The surface covered by the binder is a mostly helical patch, with an adjoining loop, on a YfcL family protein from Pistricoccus aurantiacus. Glutamates are plentiful there, mixed with hydrophobic and aromatic side chains. The binder is a nanobody, numbered sequentially along its chain rather than by an antibody scheme. Nothing was measured at the bench: all structures and binding outcomes are computed.

Target sequence: MSHPQRCEPIIRHVKISFQDTGDHDTMTDPLADRAAAIHEALRHMENHADEDQLFALGYLIPQVPLVMEMAEYEPENVEPEDFDALFAEWLEGTFAEDAMSPQDRGQILMLWLEACQLADAA

Starting nanobody: QVQLVESGGGVVQTGDSLMLSCTVSGHTPSIRVAGWFRQTPRKQREFVAAIYSGTGRTIYGNSVKGRFTVSRDNAKNMVYLRMNSLKPEDTAVYFCAVPKKLTLLPEKEELYDYWGQGTQVTVSS

A model of the two together, with the target as the first chain:
């Protein structure tokens, strides 16, 4: 079971939600906000990556929006760290399906954790 | 097409243990969670347990927590439900199910797309 879970600045973090779905509905979506922050962190890491890291980042980056597209949840009943848990479930399953080597799993997981930490600081 | 077949049901006595198996077949590499539900003739289907295939995280319904254990063998595409300390109120048809999508709400039966035909468990007093 992977961790870390529970990113700390939840009470202070009122994201400005924008919606162009029409009407007066303005929604906060902590899962989508977290996913976007991690996605941006990964793309930043890719821009500064060594050649050795490009496979692992190329493995991670496209899966962030895929997980969000596939996820079933109620935005009012989730916290940002639920994305981290959900992505970890997806990633572990994908490692198994791809018969990923222990070395590649380790590198991918290390970069994933770094991205989570960068997203925590943002 | 994903297909699910449960087995292992039967008649047991109060306090006994029983293990159910669910074979998951067909092709969909995106299945990441499997659930167990149960139903009696006069009640709506009740969530029993779920397991995520990636990390192995498990979730249990309150009425079975501490007595039942869900597990998975990814290599065999099998999901199991070990039921200990069985009570007459555990008498039901047990179903395994999988959703098409990843979910944070594994207890909600309406999110499951593929269902087995069920296996009967009867617990005598």
């Amino acid at each position: 079971m992977s961790h870390p879970q529970r990113c700390e600045p939840i009470i202070r973090h009122v994201k400005i939600s924008f919606q162009d779905t029409g009407d007066h509905d303005t929604m906060t979506d902590p899962l989508a906000d977290r996913a976007a922050a991690i996605h941006e962190a990964l793309r930043h890491m890719e821009n500064h990556a060594d050649e050795d890291q490009l496979f692992a980042l190329g493995y991670l980056i496209p899966q962030v929006p895929l997980v969000m597209e596939m996820a079933e949840y109620e935005p009012e009943n989730v916290e940002p760290e639920d994305f981290d848990a959900l992505f970890a479930e997806w990633l572990e399953g994908t490692f198994a399906e791809d018969a990923m080597s222990p070395q590649d799993r380790g590198q991918i997981l290390m970069l994933w954790l770094e991205a989570c930490q960068l997203a925590d600081a943002a | 097409q994903v297909q699910l077949v449960e087995s292992g049901g039967g008649v047991v006595q109060t306090g006994d243990s029983l293990m159910l198996s669910c074979t998951v077949s067909g092709h969909t590499p995106s299945i990441r969670v499997a659930g167990w539900f149960r139903q009696t003739p006069r009640k709506q289907r009740e969530f029993v347990a779920a397991i995520y295939s990636g990390t192995g995280r498990t979730i249990y319904g309150n009425s079975v927590k501490g007595r039942f254990t869900v597990s998975r063998d990814n290599a065999k595409n099998m999901v199991y439900l070990r039921m200990n300390s069985l009570k007459p109120e555990d008498t039901a048809v047990y179903f395994c199910a999988v959703p098409k999508k990843l979910t944070l709400l594994p207890e909600k039966e309406e999110l499951y797309d593929y269902w087995g035909q069920g296996t009967q468990v009867t617990v005598s007093s």

Each mutant is made from, and compared with, the working design, meaning the best so far. Mutations are always in the nanobody.

## Mutant 1

What happens with Gly54Leu in CDR2 and Leu105Arg in CDR3 together?

Result: The mutant is predicted to bind much more weakly. Gly54 only grazes the target's Glu89, Glu92 and Gly93, while Leu105 rests against its Tyr73 and Glu74. The mutant cannot be placed reliably, so its contacts are unknown. Leucine may crowd the helix, or arginine may fit poorly against the tyrosine, but the effects cannot be separated.

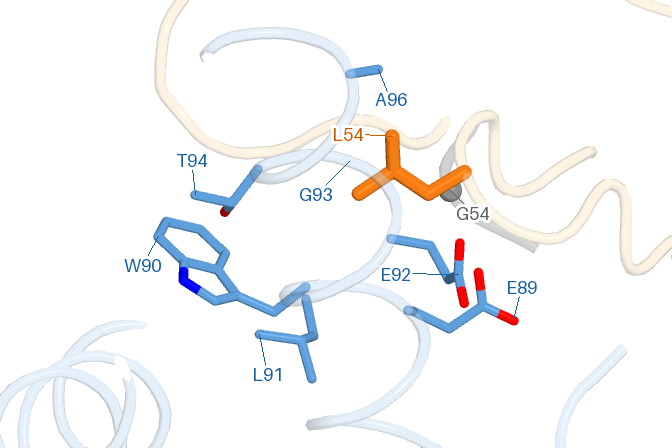
Gly54Leu laid onto the earlier pose near target Glu89, Glu92 and Gly93, with the old residue in gray, the new in orange and the target in blue. The close-ups each come from a single predicted structure, whose polar contacts are dashed; the discussion ignores those that don't recur across predictions.

## Mutant 2

How does Leu105Phe fare by itself?

Result: It is expected to be a weaker binder. No dependable model replaces the leucine's contact with target Tyr73 and Glu74. Phenylalanine is also hydrophobic, so its larger, flatter shape may be the difficulty.

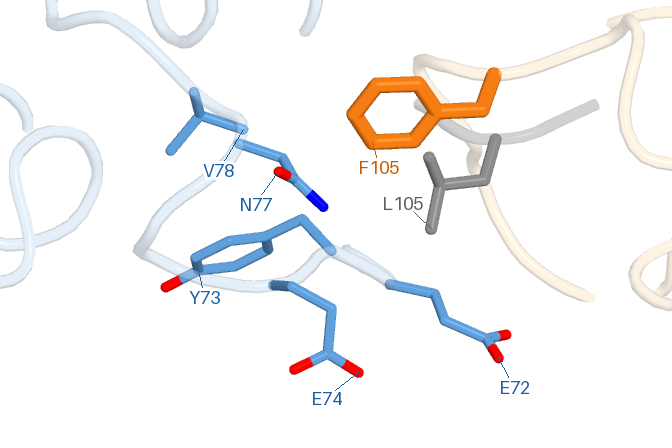
Leu105Phe beside target Glu72, Tyr73 and Glu74.

## Mutant 3

What does Arg32Lys do in CDR1?

Result: Predicted binding is weaker. Arg32 lies against target Trp90 and Gly93, hydrogen-bonds to Thr94 and forms a salt bridge with Glu97. With lysine, the binding position is uncertain. Charge alone seems insufficient: arginine's flat guanidinium group can donate hydrogen bonds in more directions than lysine's amine.

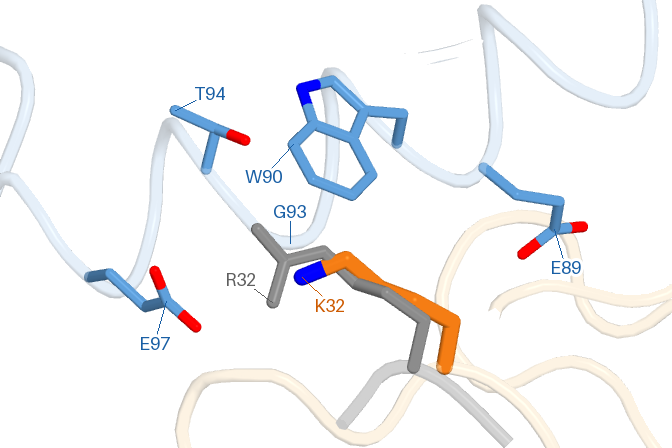
Arg32Lys with target Trp90, Gly93, Thr94 and Glu97.

## Mutant 4

What follows from pairing Tyr52His with Arg57Ser in CDR2?

Result: The pair is predicted to bind far more weakly. Tyr52 presses against target Glu89, which Arg57 just brushes, and the mutant yields no trustworthy complex. A smaller ring and the loss of a positive charge near an acidic surface could each contribute.

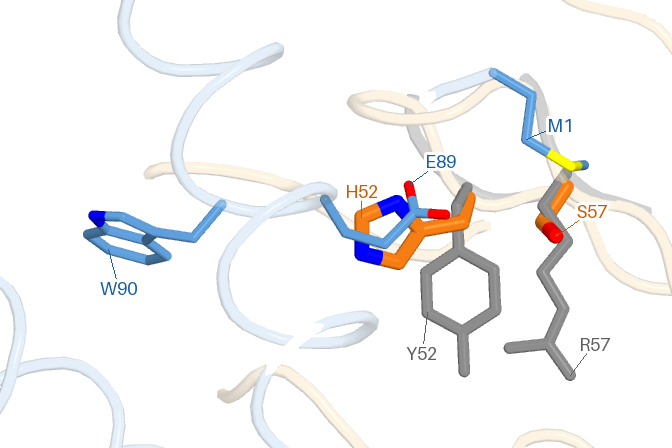
Tyr52His and Arg57Ser laid onto the earlier pose near target Glu89 and Trp90.

## Mutant 5

What is the effect of Thr55Asp in CDR2?

Result: A weaker binder is expected. Thr55 sits against target Glu89 and hydrogen-bonds to it through both backbone and side chain. The mutant's placement is unresolved, but aspartate would plausibly lack the hydroxyl's hydrogen bond and repel the glutamate.

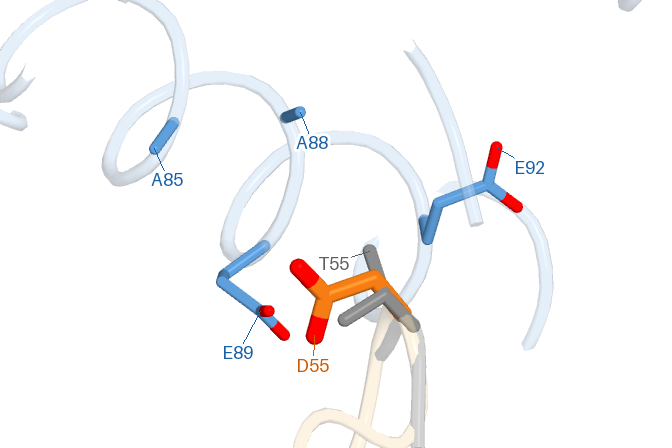
Thr55Asp laid onto the earlier pose near target Ala88, Glu89 and Glu92.

## Mutant 6

How does Ser30Gly in CDR1 compare?

Result: This mutant is predicted to bind more tightly. Ser30 hardly reaches target Glu97, whereas Gly30 hydrogen-bonds to it through the backbone. Glycine's flexibility may let the loop turn toward the carboxylate. Elsewhere, the binder's Arg32 gains contact with target Glu89, and its Leu102 with target Val67. Ser30Gly joins the working design.

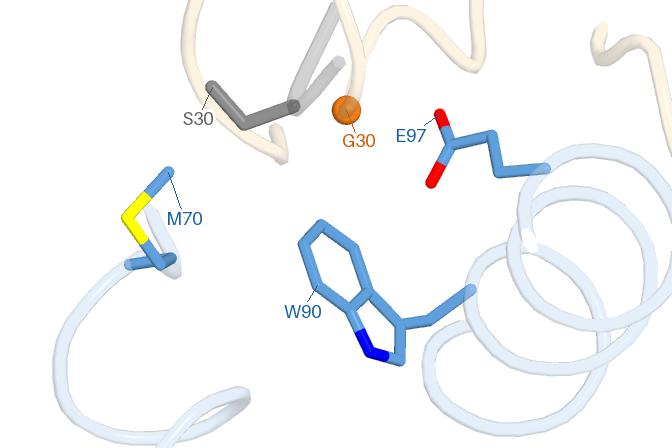
Ser30Gly with target Met70, Trp90 and Glu97.

## Mutant 7

What comes of Arg32Tyr?

Result: It is expected to be a much weaker binder. In the working design, Arg32 hydrogen-bonds to the backbone of target Glu89 and Trp90 as well as engaging Thr94 and Glu97. Tyrosine gives no reliable arrangement. Its ring offers a flat surface, but presumably cannot replace that polar network or the charge.

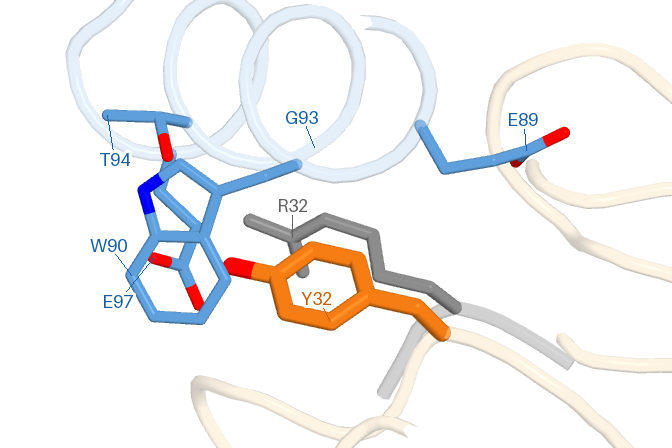
Arg32Tyr with target Glu89, Trp90, Thr94 and Glu97.

## Mutant 8

What happens when Tyr52Lys in CDR2 accompanies Leu111Trp in CDR3?

Result: The combination is predicted to bind more weakly. The nanobody adopts a different pose. Where Tyr52 met target Glu89, Lys52 forms salt bridges with Glu79 and Asp82 and a hydrogen bond to the backbone of Asn77. Trp111 touches target Glu72, as Leu111 did. New salt bridges need not improve a design when the whole binder moves, though neither mutation can be blamed alone.

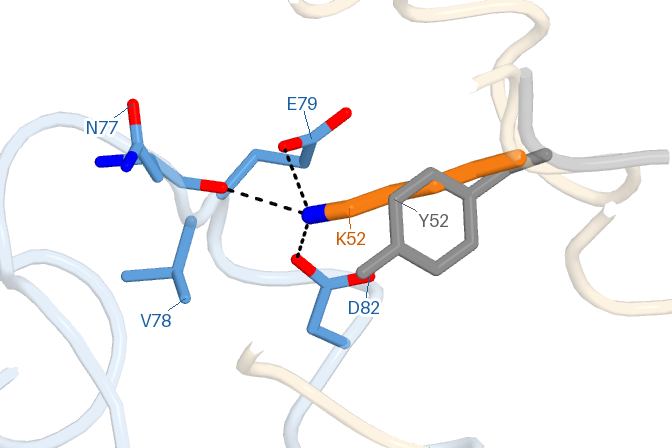
Tyr52Lys near target Asn77, Glu79 and Asp82, with the old binder laid onto the new pose.

## Mutant 9

Where does Thr55Ala leave the design?

Result: Binding is predicted to be far weaker. Alanine lacks the hydroxyl that bonds to target Glu89, and no convincing complex emerges. Since it adds no charge, repulsion cannot explain both substitutions here; losing threonine's hydroxyl and branched shape could.

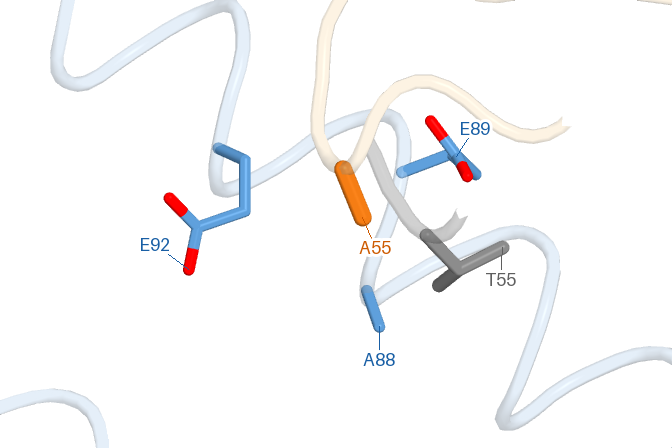
Thr55Ala with target Ala88, Glu89 and Glu92.

## Mutant 10

What does Pro29Val do in CDR1?

Result: The mutant is expected to be a stronger binder. Pro29 only skims target Glu97, while Val29 settles against it. The binder's Leu102 gains a backbone hydrogen bond with the backbone of target Met70, although Arg32 no longer leans on target Glu89. Removing proline's constraint may let the loop seat better. Pro29Val is carried forward with Ser30Gly.

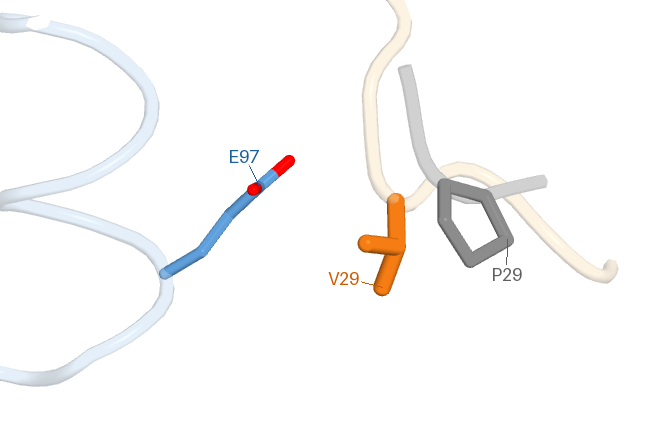
Pro29Val beside target Glu97, with the old binder laid onto the new pose.

## Mutant 11

How does Gly56Ile in CDR2 fare?

Result: It is predicted to bind more weakly. Gly56 lies at the fringe of target Glu89, and Ile56 makes no lasting contact with the target. The pose shifts, breaking the hydrogen bonds from binder Arg32 to the Glu89 backbone and from binder Leu102 to the Met70 backbone. A branched side chain may disturb a turn that glycine accommodates.

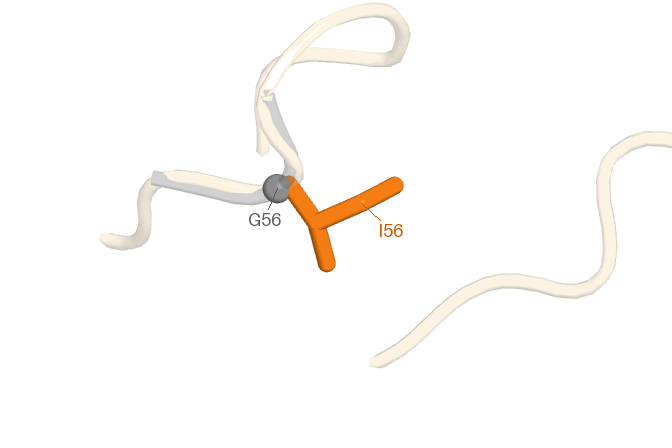
Gly56Ile with the old binder laid onto the new pose and no target residue close enough to draw.

## Mutant 12

What is the outcome of Arg32Asn?

Result: A far weaker binder is expected. Arginine's contacts stretch from target Glu89 to Glu97, and without them the complex cannot be modelled with confidence. Asparagine can hydrogen-bond but is short and neutral. Together with lysine and tyrosine, it suggests that this site needs reach, charge and a broad hydrogen-bonding tip at once.

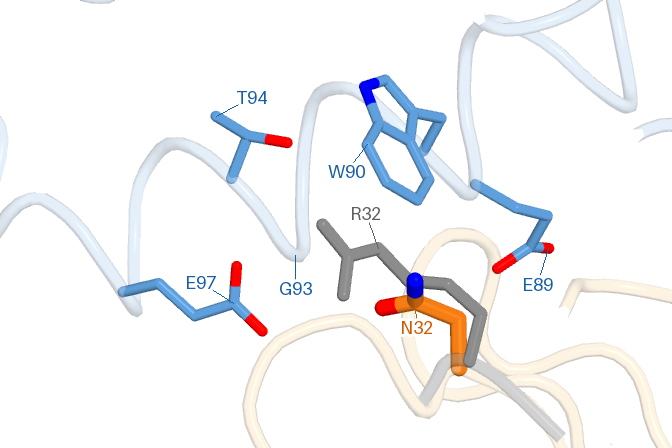
Arg32Asn laid onto the earlier pose near target Trp90, Thr94 and Glu97.

## Mutant 13

What follows from Arg57Lys in CDR2?

Result: The mutant is predicted to bind about as tightly as the working design. Either side chain makes only glancing contact with target Glu89, consistent with a peripheral position. The binder's Lys101 loses its salt bridge with target Glu72, a change the local contacts do not explain. Arg57 stays.

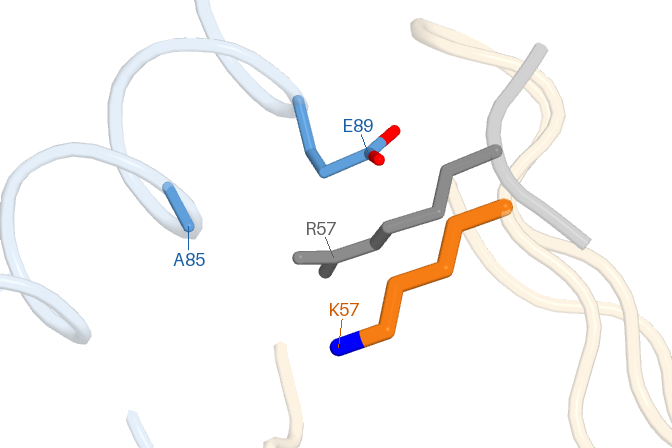
Arg57Lys near target Ala85 and Glu89.

## Mutant 14

What does Tyr52Leu do by itself?

Result: Much weaker binding is predicted. Tyr52 lies against target Glu89, and the leucine mutant has no well-defined position on the target. Hydrophobicity alone seems inadequate, and tyrosine's broad ring or hydroxyl may be needed. The histidine and lysine mutants fit this reading, though each carried another mutation.

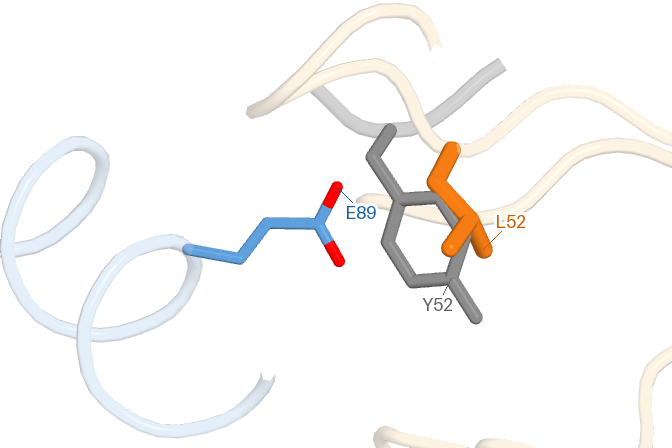
Tyr52Leu beside target Glu89.

## Mutant 15

What happens with Lys101Arg and Lys108Arg together in CDR3?

Result: The pair is expected to make a stronger binder. Arg101 keeps lysine's contacts with target Met70 and Glu72, including the Glu72 salt bridge, and adds a hydrogen bond to the Glu69 backbone. Lys108 has only marginal contact with target Glu74 in the working design, whereas Arg108 forms a salt bridge. The binder's Leu102 also comes to rest against target Met70. Arginine's reach may help at either position, but neither was tested alone. Both mutations are kept.

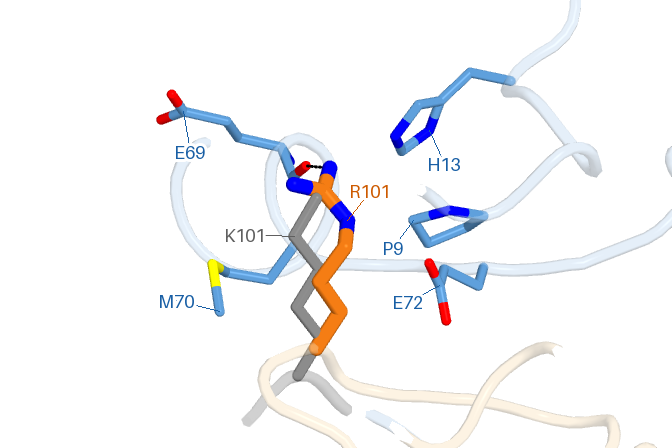
Lys101Arg with target Glu69, Met70 and Glu72.

## What the target wants

The best design overall is mutant 15, carrying Pro29Val, Ser30Gly, Lys101Arg and Lys108Arg. It is predicted to bind far more tightly than the starting nanobody, with a confidently modelled interface.

Final nanobody: QVQLVESGGGVVQTGDSLMLSCTVSGHTVGIRVAGWFRQTPRKQREFVAAIYSGTGRTIYGNSVKGRFTVSRDNAKNMVYLRMNSLKPEDTAVYFCAVPKRLTLLPEREELYDYWGQGTQVTVSS

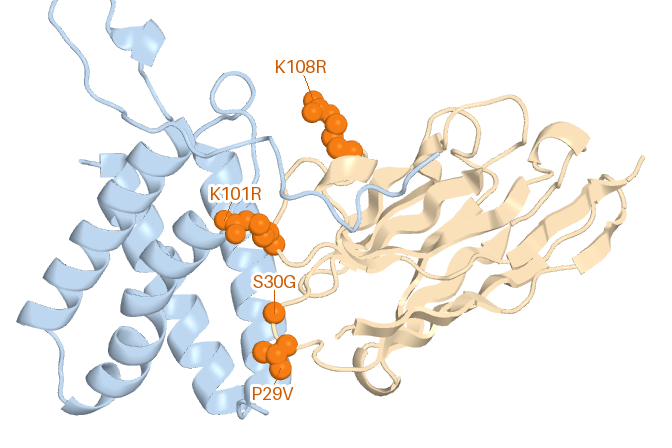
The whole final complex, with the target in pale blue, the binder in pale orange and side chains that differ from the start as orange spheres.

In CDR1, the predictions favor arginine at 32, spanning the target helix from Glu89 to Glu97, with valine at 29 and glycine at 30 meeting Glu97. In CDR2, they favor tyrosine at 52 and threonine at 55 against target Glu89, with glycines at 54 and 56. Position 57 accepts arginine or lysine.

In CDR3, they favor the arginine pair at 101 and 108, facing target Glu72 and Glu74, and leucine at 105 against Tyr73. The binder's Leu102 and Leu104 were never varied, but in the model they share a hydrophobic patch including target Leu31, Val67, Leu86 and Trp90, and their backbones bond to the target's around Glu72.

The predictions discourage the replacements tried for Arg32, Tyr52 and Thr55, as well as added bulk at 56 or 105. Even on this acidic surface, they favor well-placed hydrogen bonds and matching shape over positive charge alone.